The target is a HAD-IB family hydrolase from Photobacterium phosphoreum.

Target sequence: MKGGVLKRNLAIFDFCETLVSKQTADDFVYFYLSSNNKVFKKIVFKSLKSKFISILSRLNIYKPSKSTYLMLLKGEKREDLNAVGRIYAEELIREYLCQNLFNVLKSHSDNGDEIVILSGGYDLYLKYCWPNLIDNIICTKISFSDDLCDGSIQGLDCLGYNKITLLNKVICNDLSIYKETYFYTDHVSDLPLLSIVSNPVVVNTNRSNLWAKERGFKIVEQK

Starting sequence of the 86-residue minibinder: DEFEKFIKKQVKDDPDFRKLMRVFLKEVLKDNPEDLAAAEKNPKKYLEPGKDLFYEIAKAAGNEKLKKSVDDFTEEDFKEELKKLR

Co-folded model of the target and the binder:
């Protein structure tokens, strides 16, 4: 009897601008507010795009952040957020799928590779994306108290260096247990993880990729 | 420009929060009559998330006078400013 587990490949995918052609975290907030007729919170959401706020941003006084938008979900029921999260995930896949990158994911899955999504998107909708294909979803989690969203994240926001911290907690600190490792992303903030996988891949989007070309990373088309 | 100088003064220096709120509401609501009507009909529901936004702005600007002005701004103050948008 063979005594060991055969080494698998590991394929890690960013979500926004990699598997779907959309920034999703703030968009989900608006989608929820619209779906649940939260008229007053929608007005505040729209105001974050106002000339008033853009002036504050130009002056380096104030810029809305991810937490600013998330605060608009404060007091919303877990049950309602989950229901809308399912619908949002279905719309993302139907309307915004990056077919080329999804075909790459499917190819890894057909090879028996371990498939991971590593994203600053929210667990509320990401957990409904391809549950039979994805082995682990590592993402930003929404905080709840007594089944009401408290307007904050639980633990770490899955961005920048936090992506590596969260990956290490769920998978392992030692990528050498895998035969080959792949990471697909479009954003320069992911350089640390791109630098340690055996097959770094940068997705060509409307965003500048000169940083990737200068470093000799493999570049693939989003669509 | 004069609009930008006004906003900067209100947020960084010595706020006149009623003027600041008037300017903000004018930009957000003036050309949106359905939204204005909704805010007039139930002002508390709009005011609460609006205050949360201005608390964030005051914190980012490091302006304790602005923060106190947000705290002191009442539902009645808000109703008065909404009437001025008609």
């Amino acid at each position: 009897m063979k005594g060991g587990v055969l080494k698998r490949n590991l394929a890690i995918f960013d979500f926004c601008e990699t598997l779907v052609s959309k920034q999703t975290a703030d968009d989900f907030v608006y989608f929820y507010l619209s779906s649940n007729n939260k008229v007053f919170k929608k007005i505040v959401f729209k105001s974050l795009k106002s000339k008033f706020i853009s002036i504050l941003s130009r002056l380096n006084i104030y810029k809305p952040s991810k937490s600013t938008y998330l605060m608009l979900l404060k007091g919303e029921k877990r049950e309602d957020l989950n229901a809308v999260g399912r619908i949002y995930a279905e719309e993302l896949i139907r309307e915004y799928l990056c077919q080329n990158l999804f075909n790459v994911l499917k190819s890894h899955s057909d090879n028996g590779d371990e498939i991971v999504i590593l994203s600053g998107g929210y667990d509320l909708y990401l957990k409904y994306c391809w549950p039979n294909l994805i082995d682990n979803i590592i993402c930003t989690k929404i905080s709840f108290s007594d089944d009401l969203c408290d307007g904050s994240i639980q633990g770490l926001d899955c961005l920048g260096y936090n992506k590596i911290t969260l990956l290490n907690k769920v998978i392992c600190n030692d990528l050498s247990i895998y035969k080959e490792t792949y990471f697909y992303t479009d954003h320069v903030s992911d350089l640390p993880l791109l630098s340690i996988v055996s097959n770094p891949v940068v997705v060509n989007t409307n965003r500048s990729n000169l940083w990737a070309k200068e470093r000799g990373f493999k570049i693939v088309e989003q669509k | 420009d004069e609009f930008e100088k006004f906003i900067k003064k209100q947020v960084k220096d010595d706020p006149d929060f009623r003027k600041l709120m008037r300017v903000f509401l004018k930009e957000v609501l003036k050309d949106n009559p359905e939204d204005l009507a909704a805010a007039e009909k139930n002002p508390k529901k709009y005011l609460e998330p609006g205050k949360d936004l201005f608390y964030e702005i005051a914190k980012a600007a490091g302006n304790e006078k602005l923060k106190k002005s947000v705290d002191d701004f009442t539902e009645e103050d808000f109703k008065e400013e909404l009437k001025k948008l008609r």

All structures and binding outcomes here are computed predictions, not experimental measurements.

The first round evaluates asparagine in place of Asp35 and glutamine in place of Glu56 in the binder. This variant is predicted to bind more weakly than the starting design, which remains the current lead. Both mutations remove a negative charge. Asn35 still rests against the target's Ile43 but loses the salt bridge to its Lys46, while Gln56 keeps a hydrogen bond to the target's Tyr62 but lets go of Thr68. Either loss could contribute.

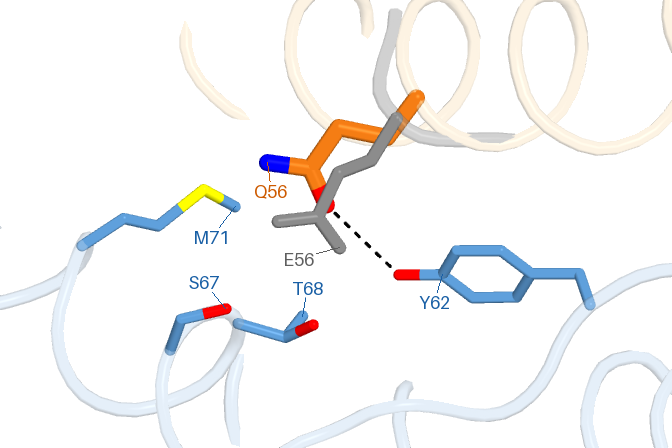
Glutamine in place of Glu56 near the target's Tyr62 and Thr68, with the old side chain gray, the new one orange and target residues blue. Dashes in these pictures mark polar contacts in a single prediction; a bond that most other predictions lack is treated as absent in the text.

The variant with leucine in place of Phe3 and threonine in place of Glu27 is predicted to bind about as well, so the lead stands. Leu3 touches the target's Ile55 but no longer its Lys51. The short Thr27 gives up hydrogen bonds to the target backbone at Lys51 and Phe52 and lies against Phe52 instead. New contacts, from the binder's Val23 and Leu53 to the target's Phe52 and Ile53 respectively, may compensate.

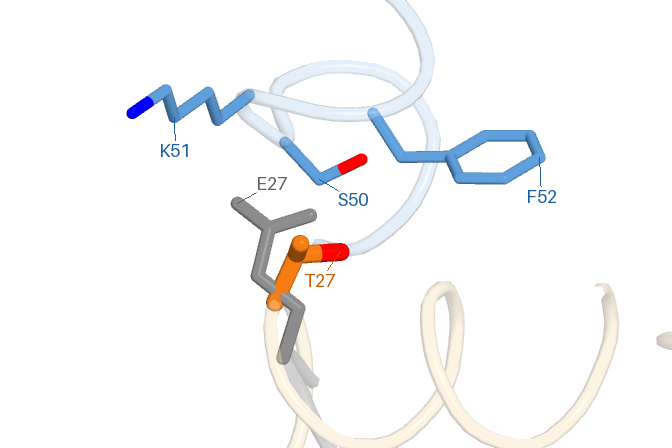
Threonine in place of Glu27, with the target's Ser50, Lys51 and Phe52.

With glycine in place of Ala39 and alanine in place of Ile57, predicted affinity falls sharply, and the pair is discarded. In the lead, Ala39 only grazes the target's Phe40, whereas Ile57 sits against its Leu56 and Tyr62. The variant cannot be placed on the target reliably, so its contacts are unknown. Lost hydrophobic bulk in helix 4 is a plausible cause, but glycine could also loosen helix 3.

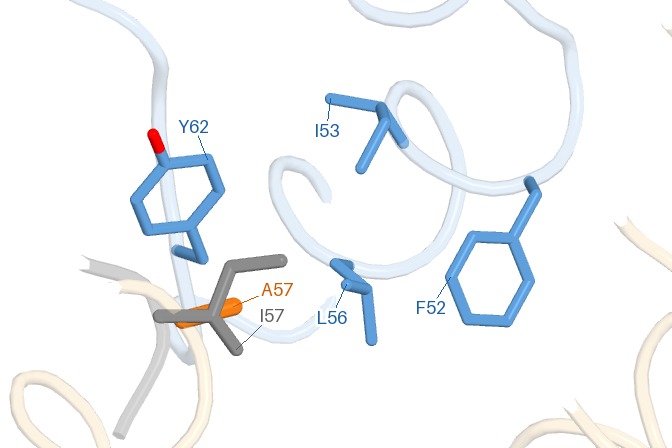
Alanine in place of Ile57, with the target's Phe52, Ile53, Leu56 and Tyr62.

The next round tests tyrosine in place of Phe24 and isoleucine in place of Val70, and the predicted effect on binding is favorable. Tyr24, in helix 2, keeps the ring's contacts with the target's Ser47 and Phe52 and adds a hydrogen bond to Ser47. A hydroxyl on an aromatic ring seems well suited to this partly polar spot. Residue 70 makes no lasting target contact in either form, though an indirect effect is possible. Both mutations enter the current lead.

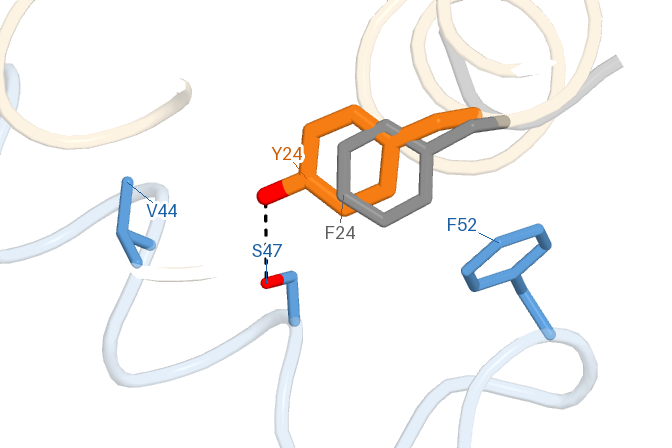
Tyrosine in place of Phe24, with the target's Val44, Ser47 and Phe52.

If the binder takes on phenylalanine in place of Tyr46 and aspartate in place of Glu56, its engagement with the target is expected to improve. Phe46 stays against the target's Phe40 and Ile43, a nonpolar patch with little apparent need for a hydroxyl, but leaves Val44. The shorter Asp56 retains the hydrogen bond to the target's Tyr62 and trades Thr68 for Met71. Elsewhere, the binder's Val28 gains contact with the target's Ile43, and Asp35 loses its salt bridge. Both helix 4 mutations are carried forward, their separate contributions unresolved.

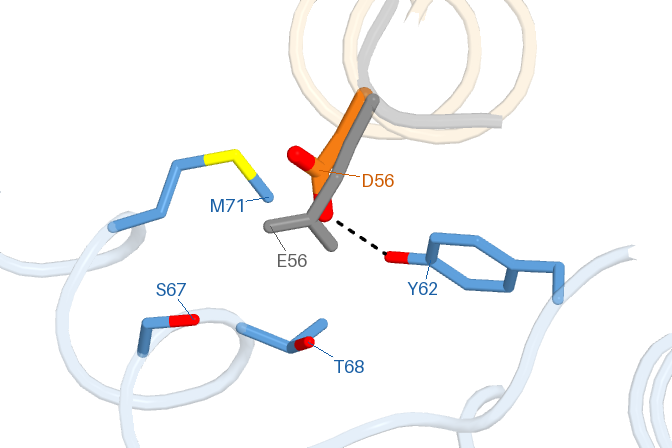
Aspartate in place of Glu56, with the target's Tyr62, Thr68 and Met71.

There is reason to expect that isoleucine in place of Pro49, with serine in place of Ala60, makes binding neither stronger nor weaker. Ile49 keeps proline's contacts with the target's Phe40 and Lys41 but misses Val44. Ser60 stays against the target's Tyr62 and adds a hydrogen bond to the backbone of its Ile61. Gain and loss may cancel, or both may be minor. Neither mutation is kept.

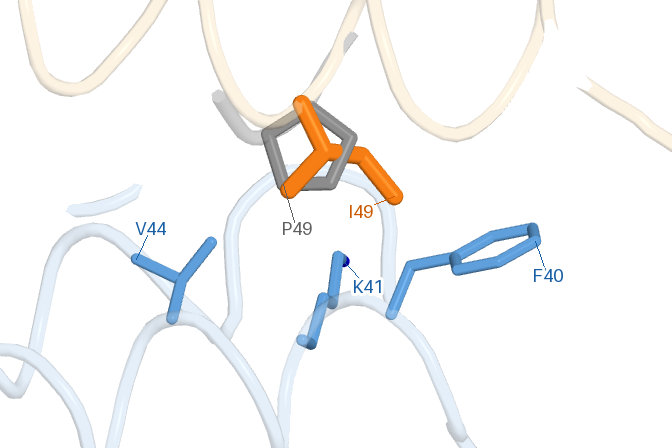
Isoleucine in place of Pro49, with the target's Phe40, Lys41 and Val44.

Isoleucine in place of Phe3 and proline in place of Asn42 are evaluated next, and this binder is predicted to bind more weakly than the current lead. Where the phenyl ring covered the target's Lys51 and Ile55, Ile3 only brushes Ile55. The binder's Glu27 also loses a hydrogen bond to the target backbone. Pro42 preserves contact with the target's Phe40 but may constrain the binder's loop. Since leucine at position 3 was tolerated in another pairing, loss of the ring alone is a doubtful explanation.

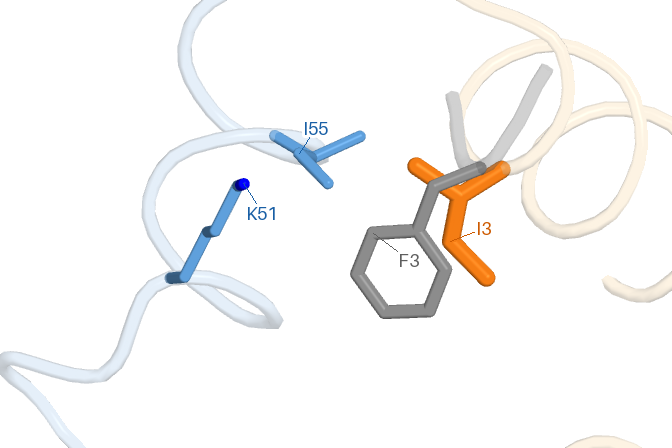
Isoleucine in place of Phe3, with the target's Lys51 and Ile55.

The variant with isoleucine in place of Gly50 is predicted to bind the target better and becomes the current lead. The contacts do not explain why: both residues make only glancing contact with the target's Val44, and the binder's Pro49 even loses touch with the target's Phe40. Replacing a flexible glycine may steady helix 4, which carries much of the interface, but that is an inference.

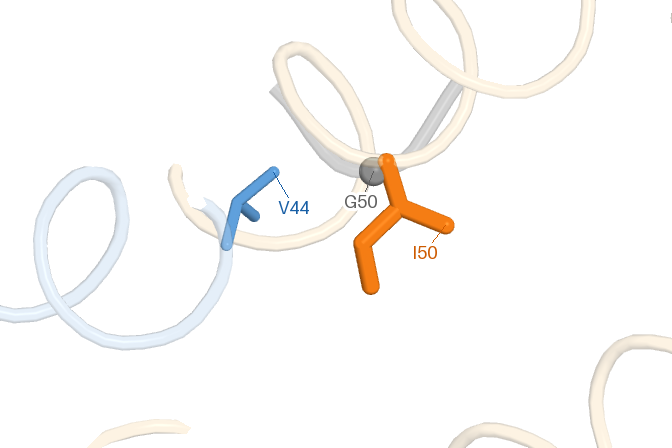
Isoleucine in place of Gly50, with the target's Val44.

With leucine in place of Tyr24 and leucine in place of Phe46, predicted affinity decreases, and the lead is unchanged. Leu24 touches the target's Ser47 and Phe52 but cannot hydrogen bond to the serine. Leu46 still meets the target's Phe40 and Ile43, yet the binder's nearby Pro49 and Leu53 lose the target's Lys41 and Val44, respectively. The missing hydroxyl, the smaller surface at position 46, or both may be responsible.

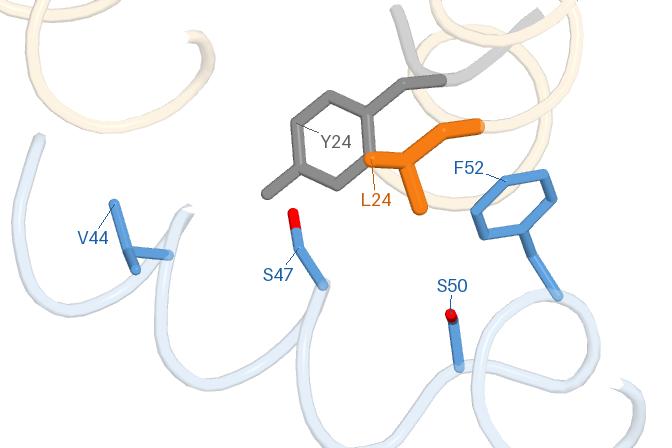
Leucine in place of Tyr24, with the target's Val44, Ser47 and Phe52.

Serine in place of Asp35 is tested alone, and the predicted effect is neutral, so it is not adopted. Asp35, in helix 3, leans on the target's Ile43, while the smaller serine only skims Ile43 and Phe40. The aspartate's salt bridge is already absent from the current lead, which may be why its charge is dispensable here.

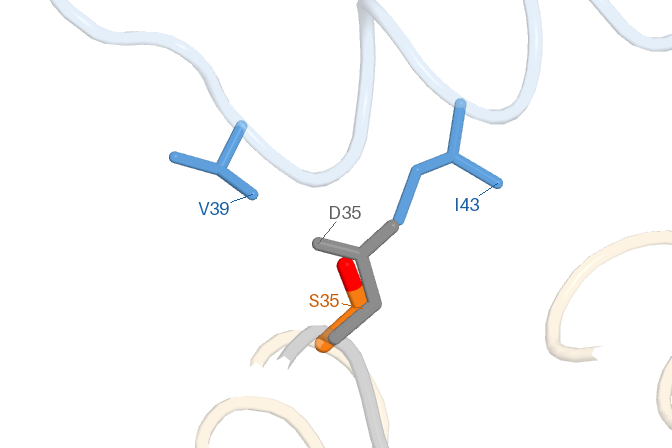
Serine in place of Asp35, with the target's Val39 and Ile43.

If the binder takes on leucine in place of Ile7 and isoleucine in place of Phe46, its engagement is expected to be impaired. Ile7, in helix 1, touches the target's Phe52, Ile55 and Leu56; leucine, branched differently, misses Leu56. Ile46 keeps the ring's two partners, but the binder's Val28 comes away from the target's Ile43. Poorer hydrophobic fit at either site could account for the result, and both mutations are dropped.

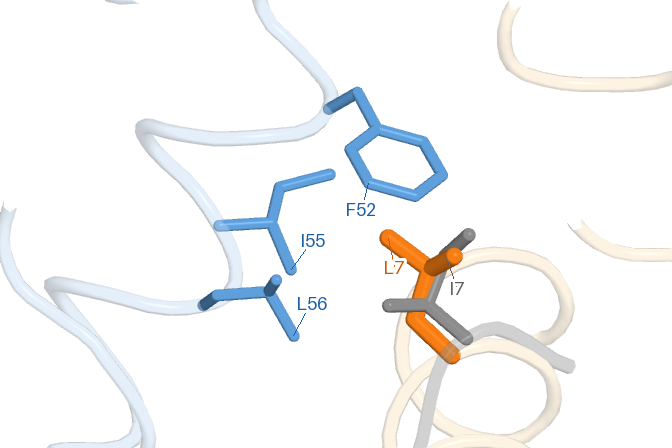
Leucine in place of Ile7, with the target's Phe52, Ile55 and Leu56.

Tryptophan in place of Phe3, together with glutamine in place of Asp56, is expected to leave binding about the same. Trp3 covers the target's Lys51 and Ile55 just as phenylalanine does. Gln56 keeps the target's Tyr62 and Met71 and adds hydrogen bonds to Thr68 and the Ser67 backbone. Such bonds may gain little if they merely replace bonds to water. The lead stands, and position 56 appears not to require a charge.

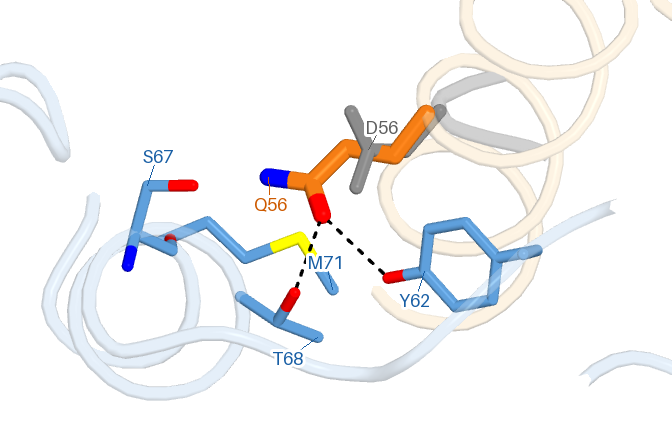
Glutamine in place of Asp56, with the target's Tyr62, Ser67, Thr68 and Met71.

The next round evaluates valine in place of Glu4 and tyrosine in place of Ile50. This binder is predicted to bind more weakly than the current lead and is set aside. Val4 preserves contact with the target's Ile55 and Leu59 but forfeits the salt bridge to its Arg58. Tyr50 meets the target's Val44 more fully than isoleucine does, while the binder's Val28 loses the target's Ile43. The lost charge pair is a reasonable suspect, though the bulky ring may also shift the fit.

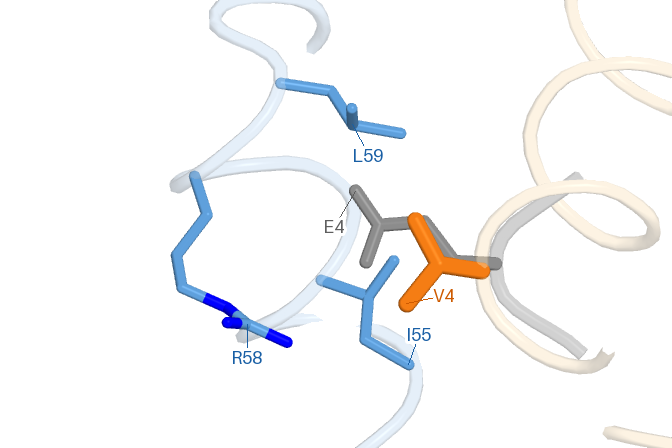
Valine in place of Glu4, with the target's Ile55, Arg58 and Leu59.

The variant with isoleucine in place of Tyr24 and leucine in place of Phe46 is predicted to bind worse and is not retained. Ile24 lies against the target's Ser47 and Phe52 without a hydrogen bond, and Leu46 holds its Phe40 and Ile43. Again the binder's Pro49 and Leu53 lose contacts, and now Asp56 also loses its hydrogen bond to the target's Tyr62. Aliphatic side chains seem a poor substitute for this pair of rings.

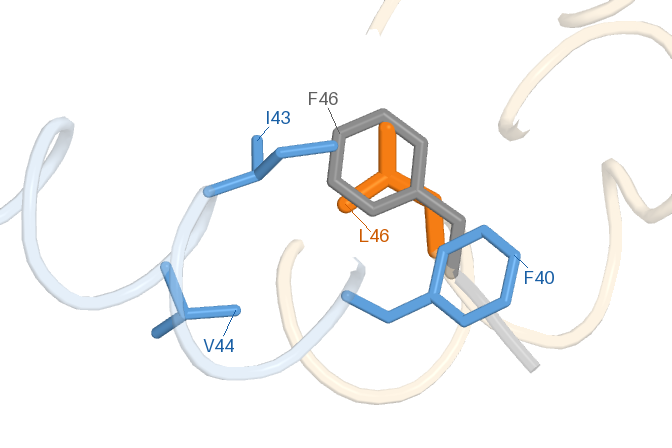
Leucine in place of Phe46, with the target's Phe40, Ile43 and Val44.

With valine in place of Phe46 as the only mutation, predicted affinity drops steeply, and the lead keeps its phenylalanine. Valine still touches the target's Phe40 and Ile43, but the binder's Val28, Ala38 and Pro49 lose the target's Ile43, Phe40 and Lys41, respectively. The large ring probably fills space that keeps this whole region seated. That reading also fits the predicted losses in every round with leucine or isoleucine here.

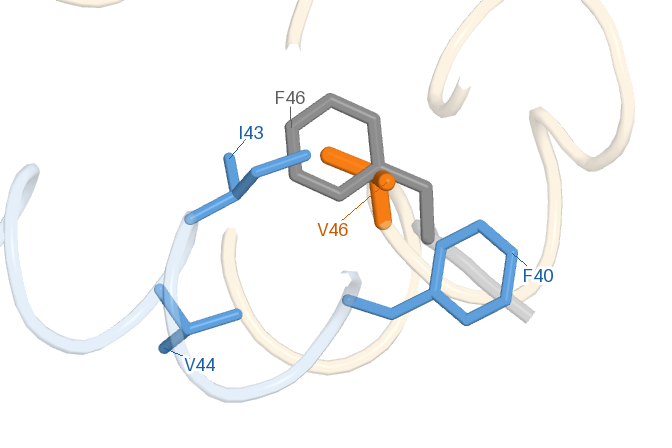
Valine in place of Phe46, with the target's Phe40, Ile43 and Val44.

Aspartate in place of Leu53 and tyrosine in place of Asp56 are tested together, and the predicted effect is strongly unfavorable. Leu53 nestles among the target's Val44, Leu48 and Tyr62, whereas aspartate hardly reaches the first two and brings a charge to a hydrophobic surface. Tyr56 loses the hydrogen bond to the target's Tyr62 and only grazes that residue and Met71. Either mutation could disrupt the seating of helix 4, and neither is kept.

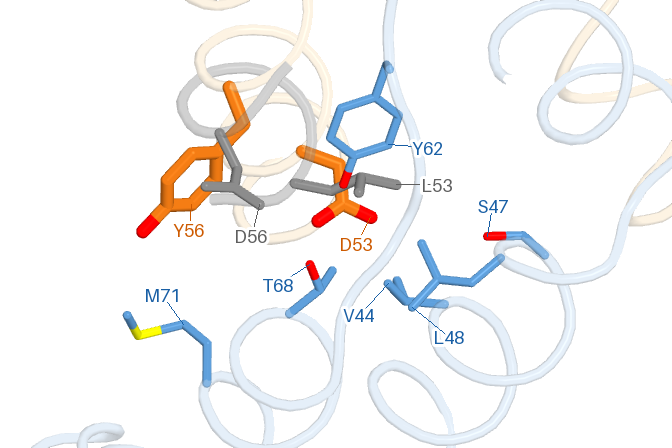
Aspartate in place of Leu53 and tyrosine in place of Asp56, with the target's Val44, Leu48, Tyr62 and Met71.

The best design overall carries tyrosine in place of Phe24, phenylalanine in place of Tyr46, isoleucine in place of Gly50, aspartate in place of Glu56 and isoleucine in place of Val70. It is predicted to bind far better than the starting design, with a confidently modelled interface.

Final sequence: DEFEKFIKKQVKDDPDFRKLMRVYLKEVLKDNPEDLAAAEKNPKKFLEPIKDLFYDIAKAAGNEKLKKSIDDFTEEDFKEELKKLR

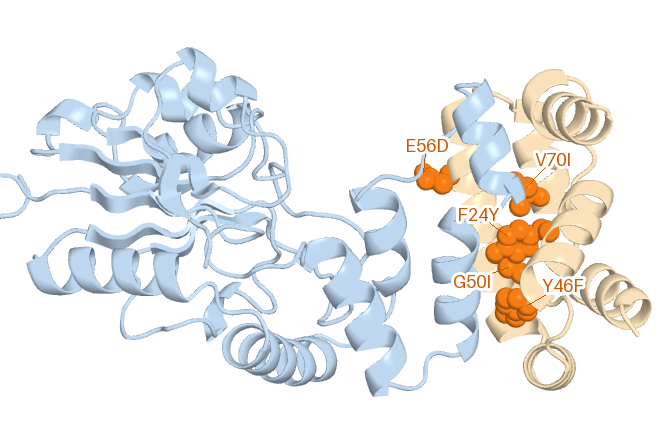
The final complex, with the target pale blue, the binder pale orange and side chains that differ from the start as orange spheres.

For this target, the predictions favor a binder that covers its hydrophobic helical surface with well-fitted side chains. The clearest preference is for a large aromatic residue, phenylalanine, at binder position 46, against the target's Phe40 and Ile43. Isoleucine is favored over glycine at position 50, despite little direct contact. On evidence from paired mutations, the binder should also keep Ile7, Leu53 and Ile57, which between them cover the target's Val44, Leu48, Phe52, Ile55, Leu56 and Tyr62.

The favored polar residues, also judged from pairs, each have a specific partner: tyrosine at binder position 24 for the target's Ser47, aspartate or possibly glutamine at 56 for its Tyr62, and glutamate at 4 for its Arg58. Binder positions 35, 49 and 60 appear more permissive, and extra hydrogen bonds do not always improve the prediction. Above all, the predictions argue against a smaller aliphatic residue at position 46. More tentatively, they disfavor shrinking Ile57, putting a charge at 53 or a bulky ring at 56, and giving up the hydroxyl at 24 or the charge at 4.